# A Nanobody Interface with a Rhodococcus VOC Family Protein

The target is a VOC family protein from Rhodococcus.

Target sequence: MKPSRVNAVVAVVDVDVDVAWYTTFFGRPADRHLPDLAEWRITGDVALQLVLDPYGAGSSMVALEVDGMVGVLADLEHHDIIPETIIDGTATITDPAGNRVRITALNP

Starting nanobody, numbered sequentially along the chain: QVQLVESGGGLVQAGGSLRLSCAASRRTSNIFQRAWFRQAPGKEREFVAKILSVDGRLTYGDSVKGRFTISRDNAEYLVYLQMDSLKPEDTAVYYCAAGRVYRRGNPESNFDYWGQGTQVTVSS

Modelled complex:
Amino acid sequence: MKPSRVNAVVAVVDVDVDVAWYTTFFGRPADRHLPDLAEWRITGDVALQLVLDPYGAGSSMVALEVDGMVGVLADLEHHDIIPETIIDGTATITDPAGNRVRITALNP
Amino acid sequence: QVQLVESGGGLVQAGGSLRLSCAASRRTSNIFQRAWFRQAPGKEREFVAKILSVDGRLTYGDSVKGRFTISRDNAEYLVYLQMDSLKPEDTAVYYCAAGRVYRRGNPESNFDYWGQGTQVTVSS
Repeated sequence: MKPSRVNAVVAVVDVDVDVAWYTTFFGRPADRHLPDLAEWRITGDVALQLVLDPYGAGSSMVALEVDGMVGVLADLEHHDIIPETIIDGTATITDPAGNRVRITALNP
Repeated sequence: QVQLVESGGGLVQAGGSLRLSCAASRRTSNIFQRAWFRQAPGKEREFVAKILSVDGRLTYGDSVKGRFTISRDNAEYLVYLQMDSLKPEDTAVYYCAAGRVYRRGNPESNFDYWGQGTQVTVSS
């Protein structure tokens, strides 16, 4: 088994609702936006995908490592995206479907 | 914790108008839906209208569609319900509500925070 790409899949109940939120979260529009799928490419081999799956929505968790975490959190707060918790250097944010996005510093 | 407070209720004649307001005690940044419900005497609490914070999408109950308008003022953390062409059957206690998670449908269980309610009475 040698996959060429991997995607983080986030289950949602309404793709357009979560696209609006993740557009603000990433600070840019989705690279793909279909009725049942949206995608932000993080690297050539890694993407985050929103998938219409009302049954699985709210159960997804994605961990993101970022440069300049203090500045990232400040920019998110400026856009009214505030972590529910910040514990031991991990900020946890809930998306509109109830999924968790964890943010940590790339180089602590 | 978000505290919600309704205002603007009262007595009005049929065909009249009222505007309800819902104030939040603080920033509602992690609130994805704001809504109005109502409960008439002897009836179940019913969905009236909601607005989504992320894209402003509006949803109305069938009995109020075309007569009621939900709107918001994000700078003041306010949500409004403009009620026009009021009928005696619109008489109810009106509640504002807020949900931390978006789910399809409009059952009460989709909403986490509730106001205490404001009475609207529409006379013949």

All structures and outcomes below are computational predictions from a structural model, plausible but not verified by measurement.

## The three CDRs and their target partners

The first step, F32M/R57N, replaces the binder's Phe32 (CDR1), which rests against target Trp21, Asp95 and Pro96, and Arg57 (CDR2), which forms a salt bridge with target Asp14. The variant ranks far worse than the start, and the model cannot place it reliably. Asparagine cannot form the ion pair, a plausible cause, although methionine may contribute.

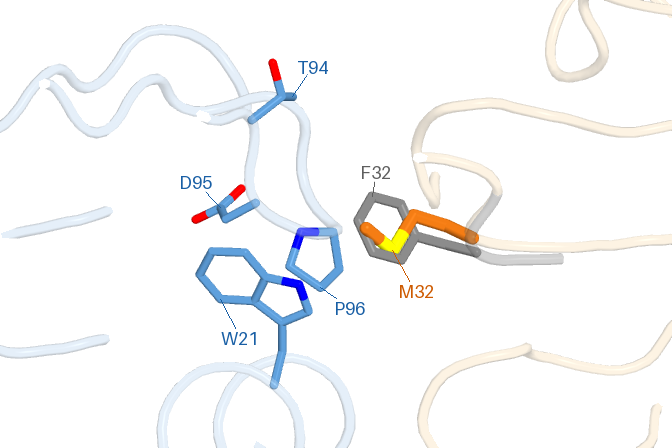
F32M beside target Trp21, Asp95 and Pro96, with the old side chain gray, the new one orange and target residues blue. Here and below, any dashes link polar atoms that lie close in one sampled model; the text goes by what most predictions agree on, which may be fewer bonds.

R57V/R104Q changes the same Asp14 partner together with Arg104 (CDR3), which hydrogen-bonds to the backbone of target Val13. The pair is predicted to be severely damaging. No dependable binding mode emerges, perhaps because two positive charges are withdrawn from an acidic surface.

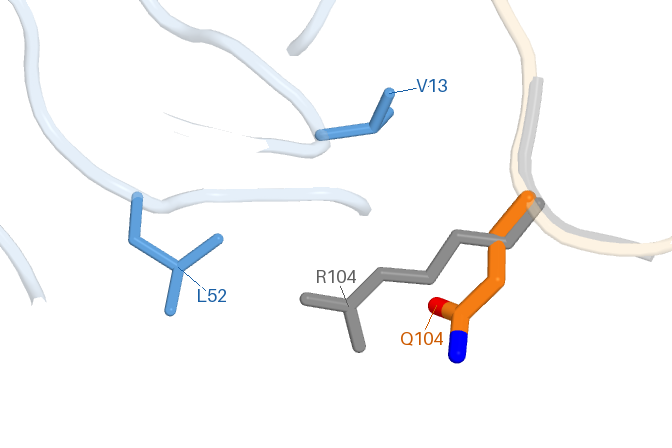
R104Q laid onto the earlier pose, near target Val13 and Leu52.

Y102Q/R104E again replaces Arg104, along with the binder's Tyr102, which lies against target Val13, Asp14, Val17 and Pro96 and shares a backbone hydrogen bond with Pro96. A much weaker binder is expected. Its position is uncertain; losing the ring and reversing a nearby charge could each be responsible.

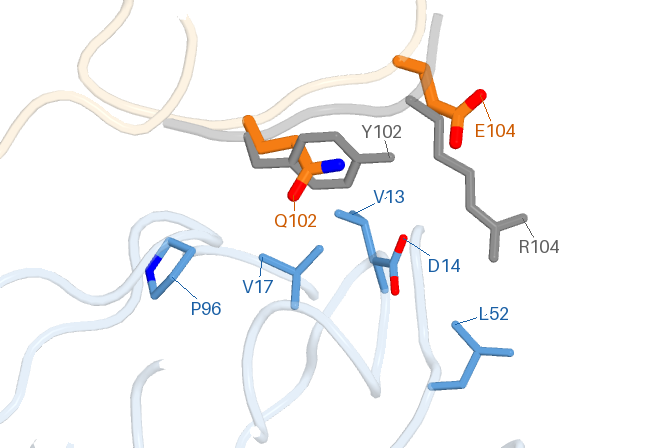
Y102Q/R104E with target Val13, Asp14, Val17 and Pro96.

In R27K/V101S, the outgoing Arg27 (CDR1) pairs with target Asp80 and touches Ile82, while Val101 (CDR3) sits against target Ala97 and Gly98. This step ranks worse, so the start remains the current lead. The complex is poorly defined. Lysine keeps the charge, which casts some suspicion on serine's loss of nonpolar surface.

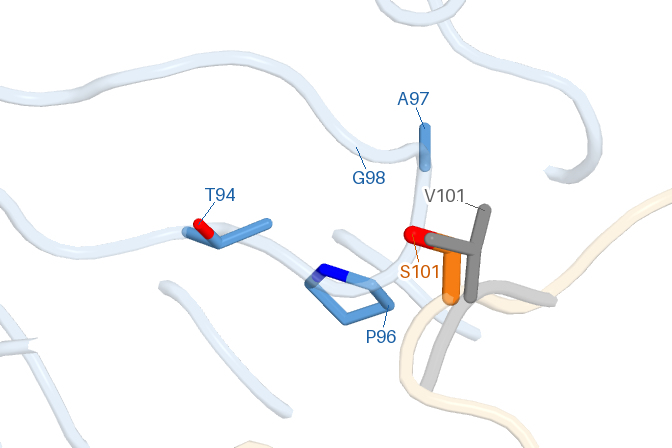
V101S beside target Pro96, Ala97 and Gly98.

## The helical face and the Pro96 loop

V54Y/V101M replaces that same valine and Val54 (CDR2), which contacts Ala20 and Trp21 on a target helix. The variant ranks better and becomes the current lead. Tyr54 keeps both contacts, reaches Thr24 and hydrogen-bonds to the backbone of target Asp80, while Met101 lies against Pro96 and Gly98. The binder's Asn30 gains contacts with target Asp80 and Ile82, and its Asp55 with Ala20, although Tyr102 and Arg104 lose their hold on target Val13. Tyrosine seems suited to covering the helix while offering a hydroxyl beyond it, but the credit cannot be divided between the replacements.

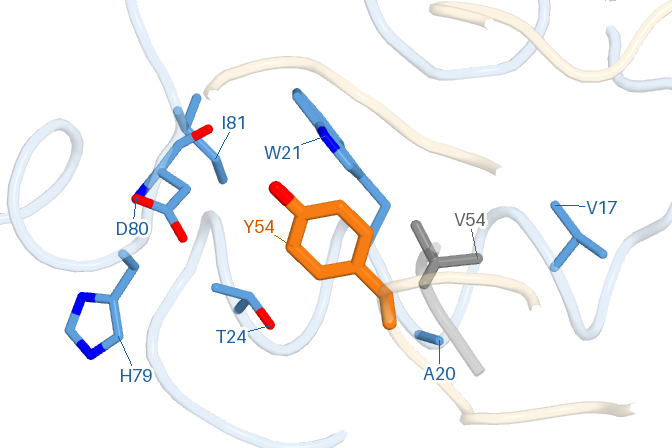
V54Y among target Ala20, Trp21, Thr24 and Asp80.

M101N alone puts an amide where the binder's methionine meets target Pro96 and Gly98. It is expected to reduce affinity sharply. The model finds no convincing arrangement, suggesting that this patch poorly compensates a polar group for the water it sheds.

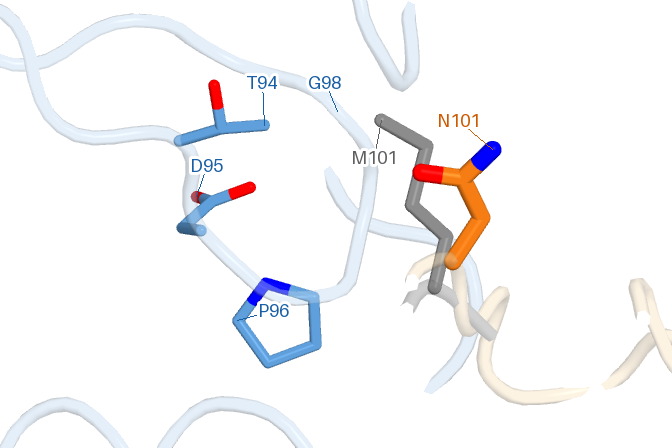
M101N laid onto the earlier pose, near target Pro96 and Gly98.

## The Asp80 loop and the contacts around it

S29G removes a CDR1 side chain that leans on target Asp80. The replacement is predicted to be advantageous and is carried forward. Gly29 only grazes Asp80 and Ile82, but the binder's Tyr54 adds a hydrogen bond to the backbone of target His79, and Tyr102 regains Val13, while Asp55 eases away from Ala20. Glycine's small size or flexibility may let the loops settle more favorably.

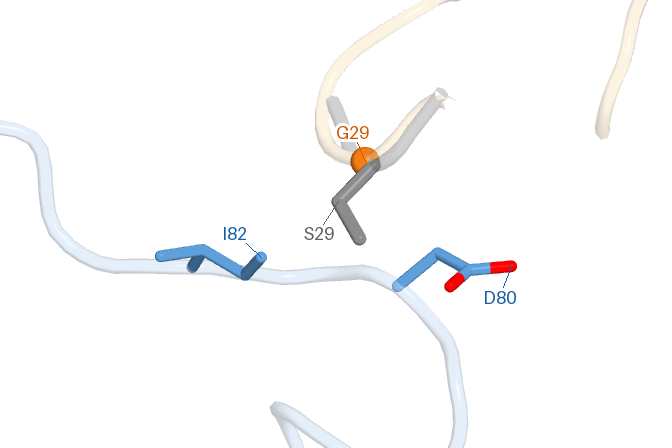
S29G next to target Asp80 and Ile82.

D55N/M101N alters two binder residues now in only light contact: Asp55 (CDR2) with target Asp16, Val17 and Ala20, and Met101 with Pro96, Ala97 and Gly98. The result is far inferior by the score. It cannot be positioned with confidence, and since Asn101 is damaging by itself, little can be inferred about Asn55.

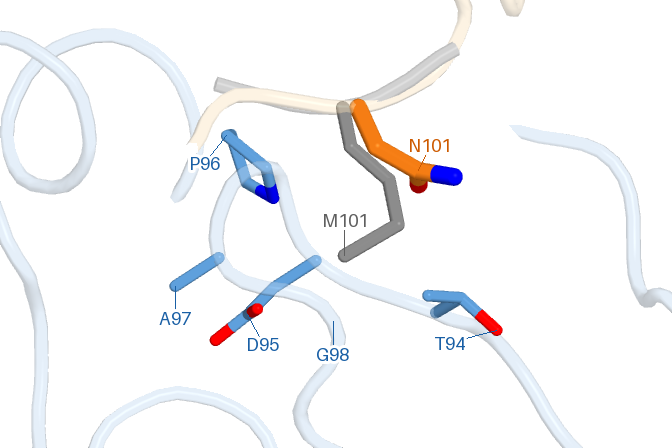
M101N laid onto the earlier pose, beside target Pro96, Ala97 and Gly98.

The next step, R27M/D55N, combines the same CDR2 replacement with removal of the arginine paired with target Asp80. It ranks far below the current lead. The nanobody shifts, and neither new residue keeps a stable contact. Its Tyr54 gains a hydrogen bond to the backbone of target Trp21, but Asn30 releases Asp80 and Ile82, a loss that may explain the decline.

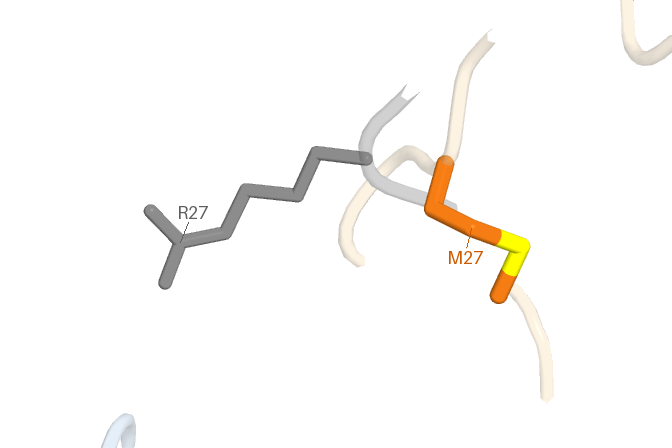
R27M with the old binder laid onto the new pose, and no target residue close enough to draw.

Y54Q/R100H replaces the tyrosine spanning the target helix and the His79–Asp80 backbone, along with Arg100 (CDR3), which forms a salt bridge with target Glu84. Predicted affinity falls steeply. The placement is unreliable; glutamine offers less nonpolar surface, and mostly neutral histidine is probably a poor partner for glutamate.

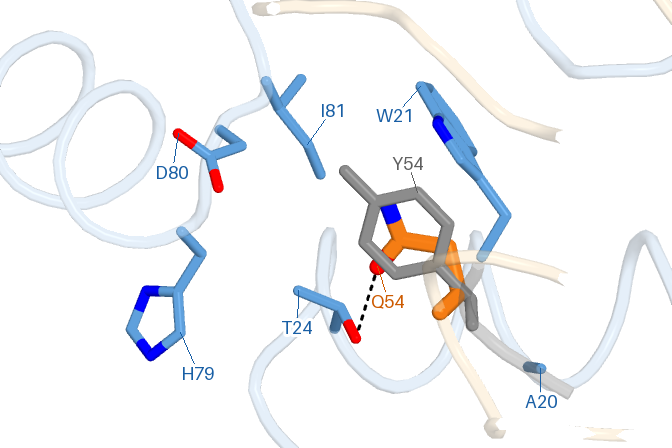
Y54Q with target Ala20, Trp21, Thr24, His79 and Asp80.

Y54D/R103K exchanges the same tyrosine and Arg103, a CDR3 residue without a lasting target contact. This variant also ranks far worse, with no well-defined complex. Aspartate is the likelier cause, as it would bring a short, charged group against target Ala20 and Trp21.

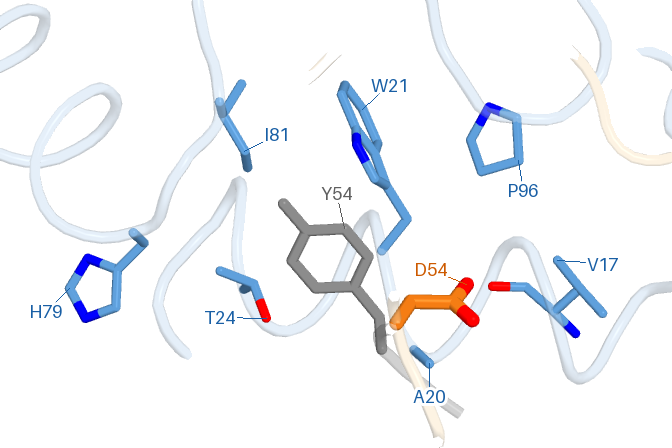
Y54D near target Ala20, Trp21 and Thr24.

## The Pro96 patch and the flanking loops

F32L/Q33E changes the binder's ring against target Trp21, Asp95 and Pro96, plus a neighboring glutamine that makes no regular contact. The variant is superior by the score and takes over as the current lead. Leu32 touches only Pro96, and Glu33 stays clear of the target. The contacts do not explain the gain, though they suggest that an aromatic ring is unnecessary here.

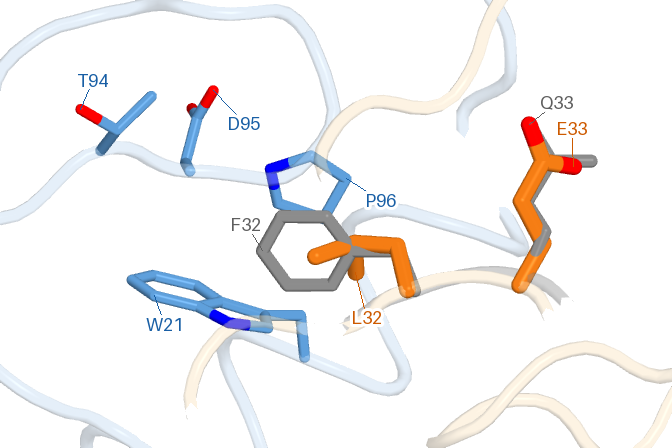
F32L/Q33E with target Trp21, Asp95 and Pro96.

Y102L places leucine where the CDR3 tyrosine covers target Val13, Asp14, Val17 and Pro96. This single replacement is predicted to be highly damaging. The model no longer settles on a binding mode. Leucine could still make the backbone hydrogen bond, so the broad phenolic side chain itself appears to matter.

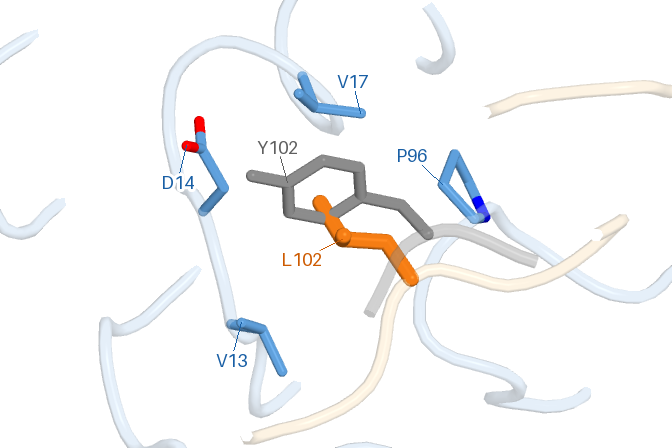
Y102L among target Val13, Asp14, Val17 and Pro96.

R27Q/L52I concerns two marginal binder residues: Arg27, which now only brushes target Glu77, and Leu52 (CDR2), which skims Val17. The design is expected to be a far weaker binder. It moves on the target, leaving Gln27 just within reach of Ile82 and Ile52 out of contact. The binder's Asn30 trades its former Asp80 and Ile82 contacts for a backbone-to-backbone hydrogen bond with Ile82 and a bond to the Thr94 backbone. Either replaced residue may help orient the loops indirectly.

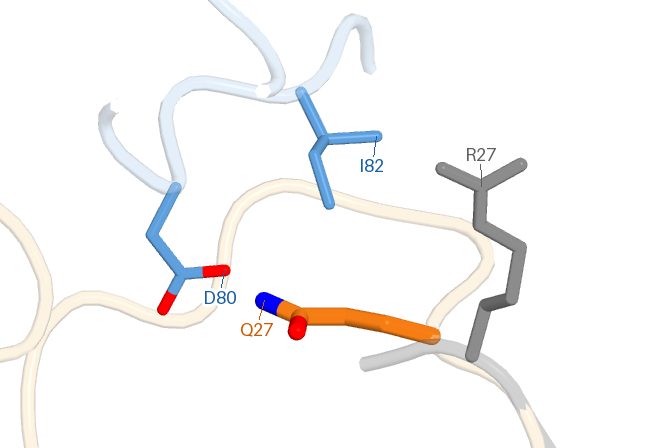
R27Q near target Asp80 and Ile82, with the old binder laid onto the new pose.

L52F/R57K replaces the leucine near target Val17 and the arginine paired with Asp14. It ranks much worse and yields no trustworthy placement. Lysine may lack arginine's reach and geometry despite its charge, or phenylalanine may crowd CDR2.

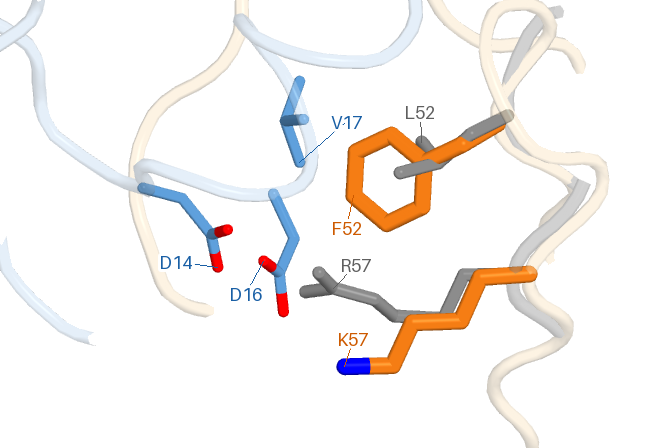
L52F/R57K laid onto the earlier pose, near target Asp14, Asp16 and Val17.

G105D adds a side chain at a CDR3 position with no persistent target contact. A large loss of affinity is expected, and the complex becomes uncertain. Direct contacts offer no explanation; the loop may need glycine's conformational freedom.

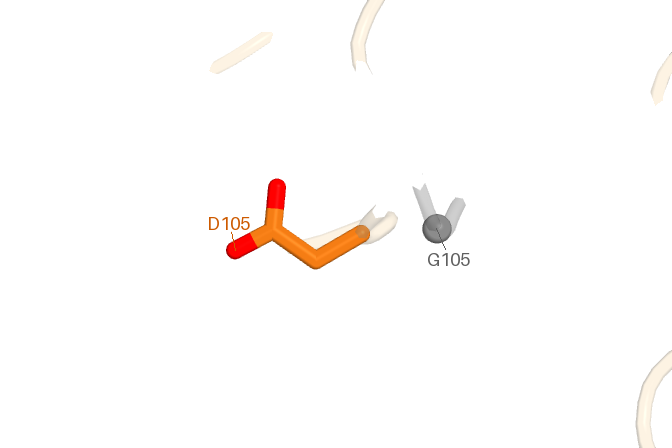
G105D, with no target residue close enough to draw.

N30E replaces the CDR1 asparagine that hydrogen-bonds to the backbones of target Asp80 and Ile82 and rests against Ile82. The variant is far inferior by the score, and its position is unresolved. Glutamate lacks the side-chain amide donor and probably suffers repulsion from target Asp80 and Glu84.

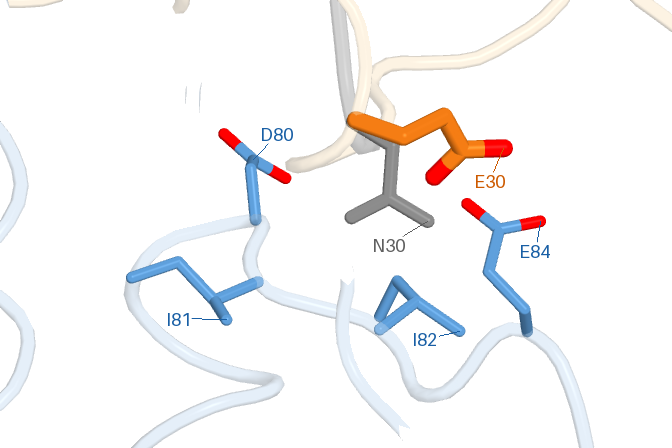
N30E laid onto the earlier pose, beside target Asp80, Ile82 and Glu84.

L32V/R104K shortens the leucine against target Pro96 and replaces Arg104, which in the current lead touches target Val13 and again bonds to its backbone. The pair is predicted to be tolerated, ranking about level, and is not adopted. Val32 keeps Pro96, and Lys104 touches Val13 without the hydrogen bond. The binder's Asn30 gains a bond to the target Thr94 backbone but loses its Asp80 bond and Ile82 packing, and Tyr54 loses Thr24. Retaining nonpolar character at 32 and positive charge at 104 may be sufficient.

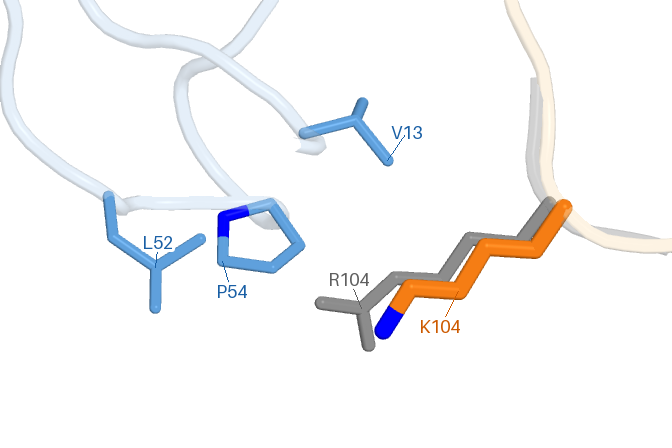
R104K near target Val13, Leu52 and Pro54.

## The resulting interface

The best design carries S29G/F32L/Q33E/V54Y/V101M, ranks far better than the start and has a confidently modelled interface.

Its sequence: QVQLVESGGGLVQAGGSLRLSCAASRRTGNILERAWFRQAPGKEREFVAKILSYDGRLTYGDSVKGRFTISRDNAEYLVYLQMDSLKPEDTAVYYCAAGRMYRRGNPESNFDYWGQGTQVTVSS

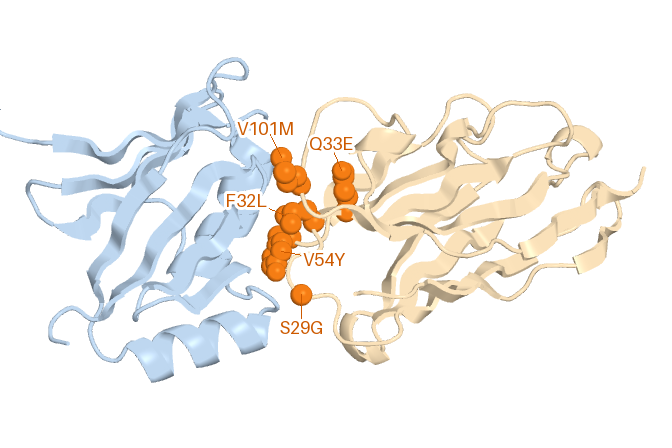
The final complex, with the target pale blue, the binder pale orange and side chains that differ from the start as orange spheres.

For this target, the predictions favor a nonpolar center bordered by backbone hydrogen bonds and positive charges. In the binder, they favor tyrosine at 102 over target Val13, Val17 and Pro96, and tyrosine at 54 to link the Ala20–Thr24 helix with the His79–Asp80 backbone. Position 101 suits a nonpolar residue such as methionine, position 32 a branched aliphatic one, and position 30 an asparagine facing target Asp80 and Ile82. Arginines at binder positions 57 and 100 meet target Asp14 and Glu84, and arginine or lysine fits at 104, though these preferences rest on paired replacements.

The predictions also favor glycine at binder positions 29 and 105, and caution with Arg27 and Leu52 despite their slight contacts. They weigh against polar replacements at 101, acidic ones at 30 or 54, neutralizing the arginines that face target carboxylates, and giving up the ring at 102.